Nanobody mutations against a Microbacterium VapC ribonuclease

The target is a VapC toxin family PIN domain ribonuclease from Microbacterium: MILLDTNVLIRLDAVRLPPADVALSAIAYSELQLGVERATDPALRRRRRNELMRLSALLEADWLPFDQAAADGYARLASRVILNRPARARSKDIMLAGHAYALGAAVLTFNPKDFELVSDEVEIIVPELR

The starting nanobody, numbered sequentially along its chain, is: QVQLVESGGGLVQAGDSLTLSCAASGRTDSSKVMGWFRQHPGKEREFVASINLEDGSTYYADSVKGRFTISRDDVKNMVYLQMNSLKPEDTAVYYCAAMPGDFDTTSTRLYLYWGQGTQVTVSS

All structures and binding outcomes here are computer predictions, not measurements.

The first trial, alanine in place of the binder's Phe103, leaves the predicted hold about as it was. The CDR3 ring lies against the target's Ile10, Leu32, Arg48 and Glu51, while alanine keeps only Ile10 and the backbone hydrogen bond to Arg48. The contacts don't explain why the lost packing costs so little. The starting design remains the reference, meaning the best design so far, on which each trial builds.

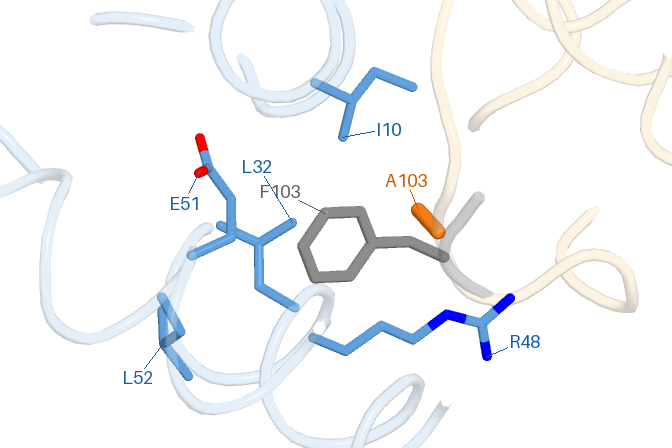
Alanine (orange) in place of Phe103 (gray), with target Ile10, Leu32, Arg48 and Glu51 in blue. In every panel, a dashed line is a polar contact in that particular model; the text counts only contacts that most of the models share.

What serine in place of Phe103 and tyrosine in place of Arg109 do to predicted binding is weaken it greatly. No reliable pose emerges. In the reference, CDR3's Arg109 forms salt bridges with the target's Asp5, Glu31 and Asp93. A neutral tyrosine cannot balance that acidic cluster, a plausible cause, though serine may contribute.

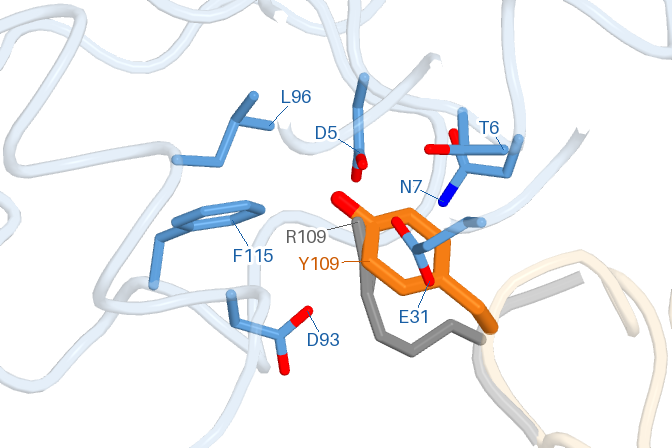
Tyrosine in place of Arg109, overlaid on the earlier pose, with target Asp5, Glu31 and Asp93.

Threonine in place of Phe103 with proline in place of Arg109 seems to hurt badly in the prediction. The binder again has no trustworthy placement. Proline removes the positive charge and restricts the loop backbone, while threonine gives up the ring, and their effects can't be separated.

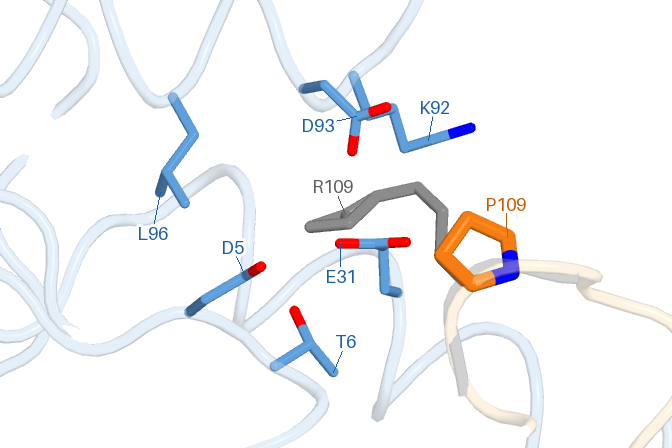
Proline in place of Arg109, overlaid on the earlier pose, with target Asp5, Glu31, Lys92 and Asp93.

The variant with tryptophan in place of Tyr59 and tyrosine in place of Phe103 is predicted to bind more avidly than the reference. In CDR2, Trp59 loses the old hydrogen bond to target Arg38 and finds no lasting partner. The pose shifts, and Tyr103 rests against target Ile10, Leu32 and Gly35, with a backbone hydrogen bond to Arg38.

The binder's Asp102 takes over from Asp104 in pairing with that arginine, but loses its backbone bond to target Arg48. Binder Leu110 and Leu112 gain contact with target Asn7 and Ile10 respectively, while Met99 leaves Ile10. The gain may come from this reseating, with neither mutation isolated. Both carry forward in the new reference.

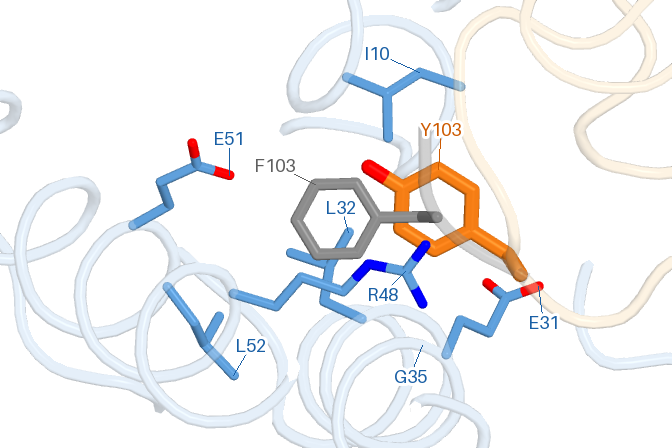
Tyrosine in place of Phe103, with target Ile10, Leu32, Gly35 and Arg48.

Methionine in place of Arg109 and glutamine in place of Leu110 leave the modelled hold far looser, without a dependable pose. Methionine cannot reproduce arginine's salt bridges or readily replace its hydrogen bond to target Thr6. Glutamine puts a polar amide where leucine fits against target Thr6, Asn7 and Ile10. Either loss could matter.

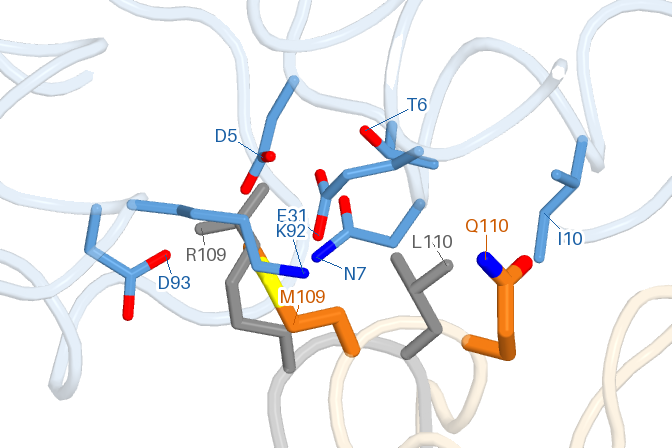
Methionine in place of Arg109 and glutamine in place of Leu110, with target Asp5, Thr6, Ile10, Glu31 and Asp93.

The expected effect of arginine in place of Leu110 is to weaken binding sharply. No convincing complex forms in the model, so there are no new contacts to read. Despite the acids nearby, the patch at target Thr6 and Ile10 probably needs a nonpolar partner, since burying a charge means stripping away its water.

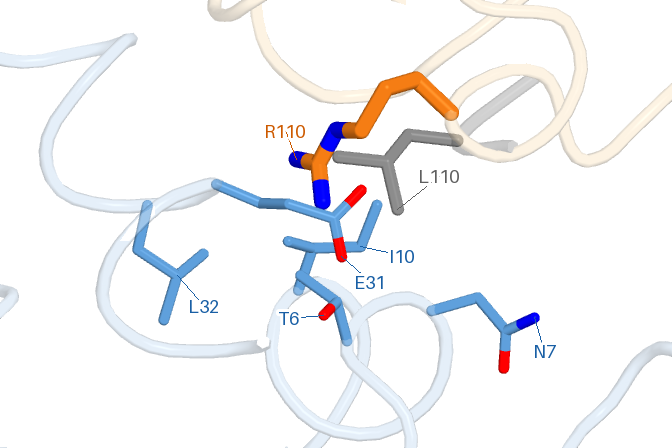
Arginine in place of Leu110, overlaid on the earlier pose, with target Thr6, Asn7 and Ile10.

Phenylalanine in place of Tyr103 with aspartate in place of Tyr113 seems to hurt predicted binding. Phe103 keeps target Ile10 and Leu32, trades Gly35 for Glu51, and moves its backbone bond from Arg38 to Arg48. In CDR3, Asp113 loses tyrosine's hydrogen bond to target Arg11 and makes no salt bridge in return, perhaps because it is too short. This trial alone can't assign the cost.

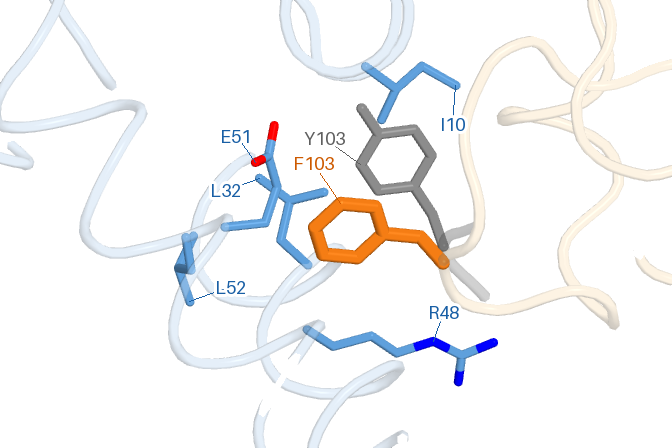
Phenylalanine in place of Tyr103, with the old binder overlaid on the new pose beside target Ile10, Leu32, Arg48 and Glu51.

With phenylalanine in place of Leu110, the nanobody is expected to bind far less avidly than the reference. The ring keeps target Thr6 and Ile10, leaves Asn7, and reaches Glu31 and Leu32. As the pose shifts, binder Asp102 and Tyr103 exchange their links to target Arg38 for backbone bonds to Arg48, and Tyr113 loses target Arg11. In this background, fitting the ring may cost more elsewhere than it gains locally.

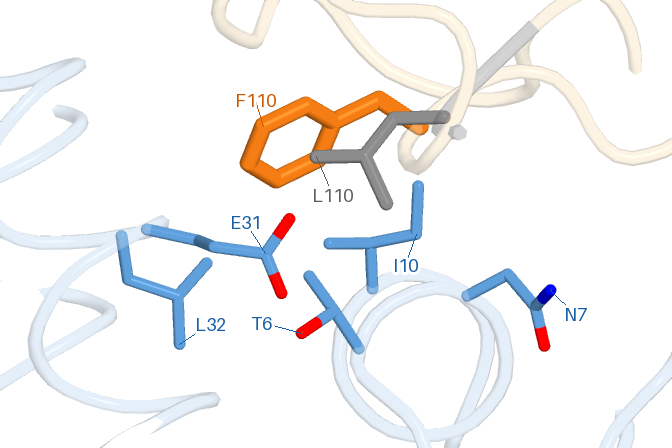
Phenylalanine in place of Leu110, with target Thr6, Ile10, Glu31 and Leu32.

Serine in place of Asp102 and tyrosine in place of Arg109 leave the computed grip much looser, and the binder's position is unresolved. Both mutations remove a CDR3 charge, one facing target Arg38 and the other the acidic cluster, so lost charge pairing is a reasonable explanation.

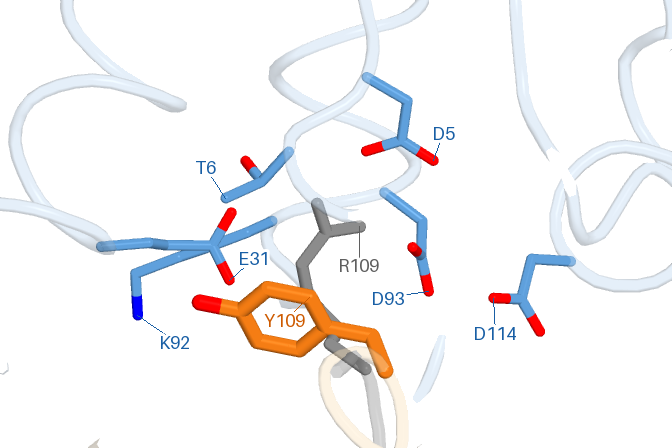
Tyrosine in place of Arg109, overlaid on the earlier pose, with target Asp5, Glu31, Asp93 and Asp114.

What tyrosine in place of Pro100 and proline in place of Tyr103 do to modelled binding is weaken it severely. CDR3's Pro100 sits against target Ile10 and Arg11, whereas Tyr100 keeps only Arg11, adding a hydrogen bond to it. Pro103 retains target Ile10 but loses Leu32 and Gly35. The binder moves, and its Leu110 comes away from target Asn7 and Ile10. Relocating a proline may distort the loop.

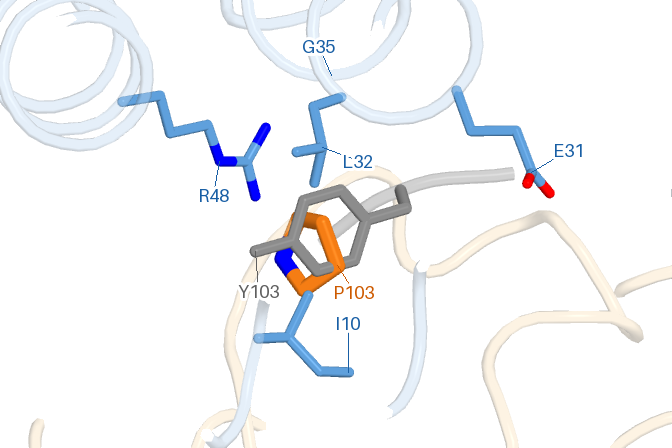
Proline in place of Tyr103, with target Ile10, Leu32, Gly35 and Arg48.

Arginine in place of Ser30 with alanine in place of Tyr103 appears to hurt predicted binding greatly. In CDR1, Ser30 only grazes target Arg11, and Arg30 brings a like charge close to it. Ala103 has a backbone bond to target Arg48 but none of the ring's packing, and in the shifted pose binder Leu112 loses target Ile10. Alanine's earlier tolerance points toward repulsion as the cause, although the background now differs.

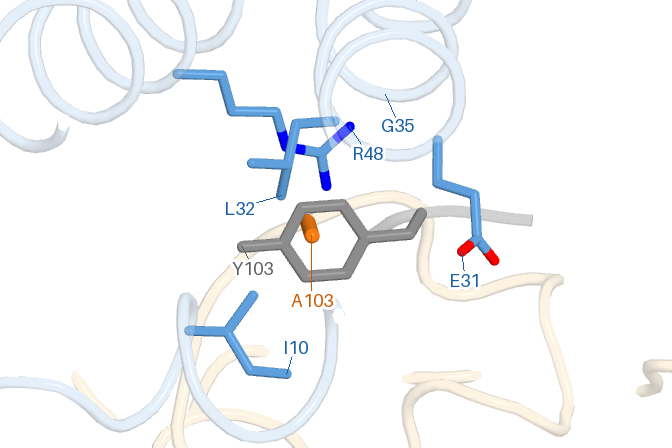
Alanine in place of Tyr103, with target Ile10, Leu32, Gly35 and Arg48.

The variant with glutamine in place of Met99 and phenylalanine in place of Leu110 is predicted to bind more avidly than the reference. In CDR3, Met99 has no stable contact, and Gln99 merely brushes target Ile10. The new ring again meets target Thr6, Ile10, Glu31 and Leu32. A shift in pose brings framework Glu44 against target Arg88, but also puts binder Lys32 and Arg45 near the like charges of target Arg47 and Arg88. Binder Asp102 and Tyr103 let go of target Arg38.

Since the same ring fares so poorly alone, glutamine makes the difference in its presence, perhaps by letting the loop settle differently. Its own slight contact doesn't explain the effect. Both mutations join the reference.

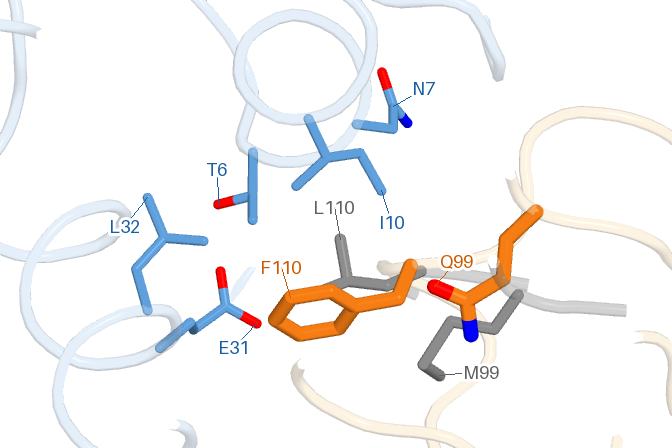
Phenylalanine in place of Leu110 and glutamine in place of Met99, with target Thr6, Ile10, Glu31 and Leu32.

Leucine in place of Asp102 and asparagine in place of the binder's Phe110 leave the predicted hold far looser, with no credible pose. In the reference, Asp102 now pairs with target Arg47 and Arg48, which leucine cannot do. Small, polar asparagine is also unlikely to cover the ring's patch, so both mutations may contribute.

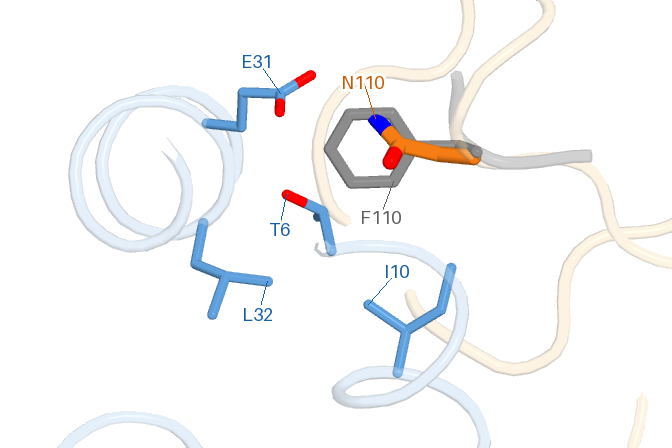
Asparagine in place of binder Phe110, with target Thr6, Ile10, Glu31 and Leu32.

The computed effect of valine in place of Pro100 and threonine in place of Leu112 is to weaken binding greatly. Val100 keeps target Arg11 but loses Ile10. CDR3's Leu112 spans the target's Asn7, Ile10, Arg11 and Phe110, while the shorter threonine reaches only the last. Binder Arg109 also loses its salt bridge to target Asp93, suggesting that this packing helps position the loop.

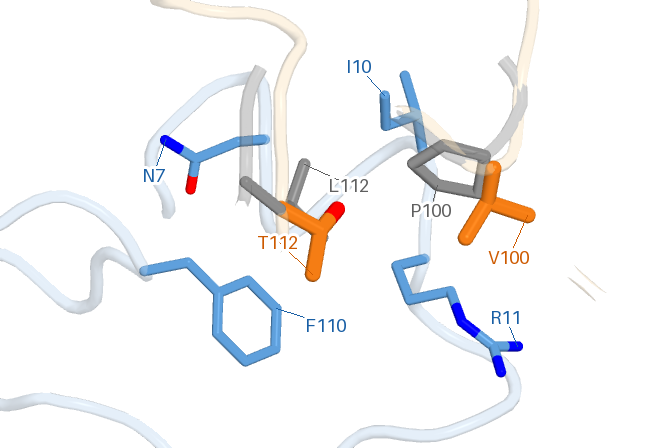
Threonine in place of Leu112 and valine in place of Pro100, with target Asn7, Ile10, Arg11 and Phe110.

Phenylalanine in place of Tyr103 seems to help predicted binding. The ring still lies against target Leu32 and Arg48 and trades Gly35 for Glu51, giving up tyrosine's hydrogen bonds to Glu51 and the Arg48 backbone. In this pose, those bonds may not repay the cost of burying a hydroxyl. The mutation is kept, and it casts suspicion on Asp113 in the earlier pairing, though in a different background.

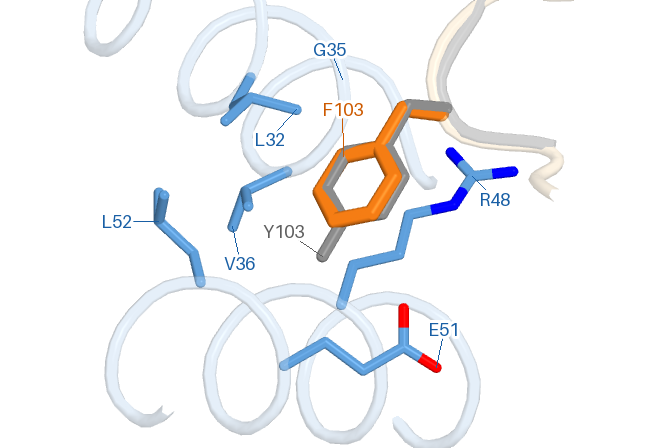
Phenylalanine in place of Tyr103, with target Leu32, Gly35, Arg48 and Glu51.

That design is the best overall, predicted to bind far better than the start and with a confidently modelled interface. It carries Trp59, Gln99 and Phe110, with the original Phe103 restored: QVQLVESGGGLVQAGDSLTLSCAASGRTDSSKVMGWFRQHPGKEREFVASINLEDGSTWYADSVKGRFTISRDDVKNMVYLQMNSLKPEDTAVYYCAAQPGDFDTTSTRFYLYWGQGTQVTVSS

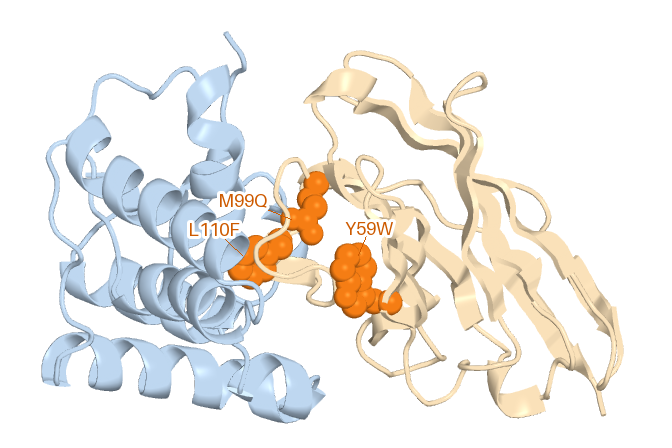
The final complex, with the target pale blue, the binder pale orange and the side chains that differ from the start as orange spheres.

The predictions favor a binder whose CDR3 matches two oppositely charged patches, with Arg109 at the target's Asp5, Glu31 and Asp93, and Asp102 at its Arg47 and Arg48. Every variant lacking either binder residue fares far worse, though always alongside another mutation. Framework Glu44 adds salt bridges to target Arg85 and Arg88.

Around those charges, they favor nonpolar packing: binder Pro100 and Leu112 over target Ile10 and Arg11, and at binder position 110 either leucine or, better, phenylalanine accompanied by Gln99. Position 103 depends on context, with phenylalanine preferred to tyrosine against target Leu32 in the final pose. They argue against polar or charged residues at 110, and less directly against trimming Leu112, moving the proline from 100 to 103, replacing Tyr113 with aspartate, or adding positive charge beside the target's Arg11.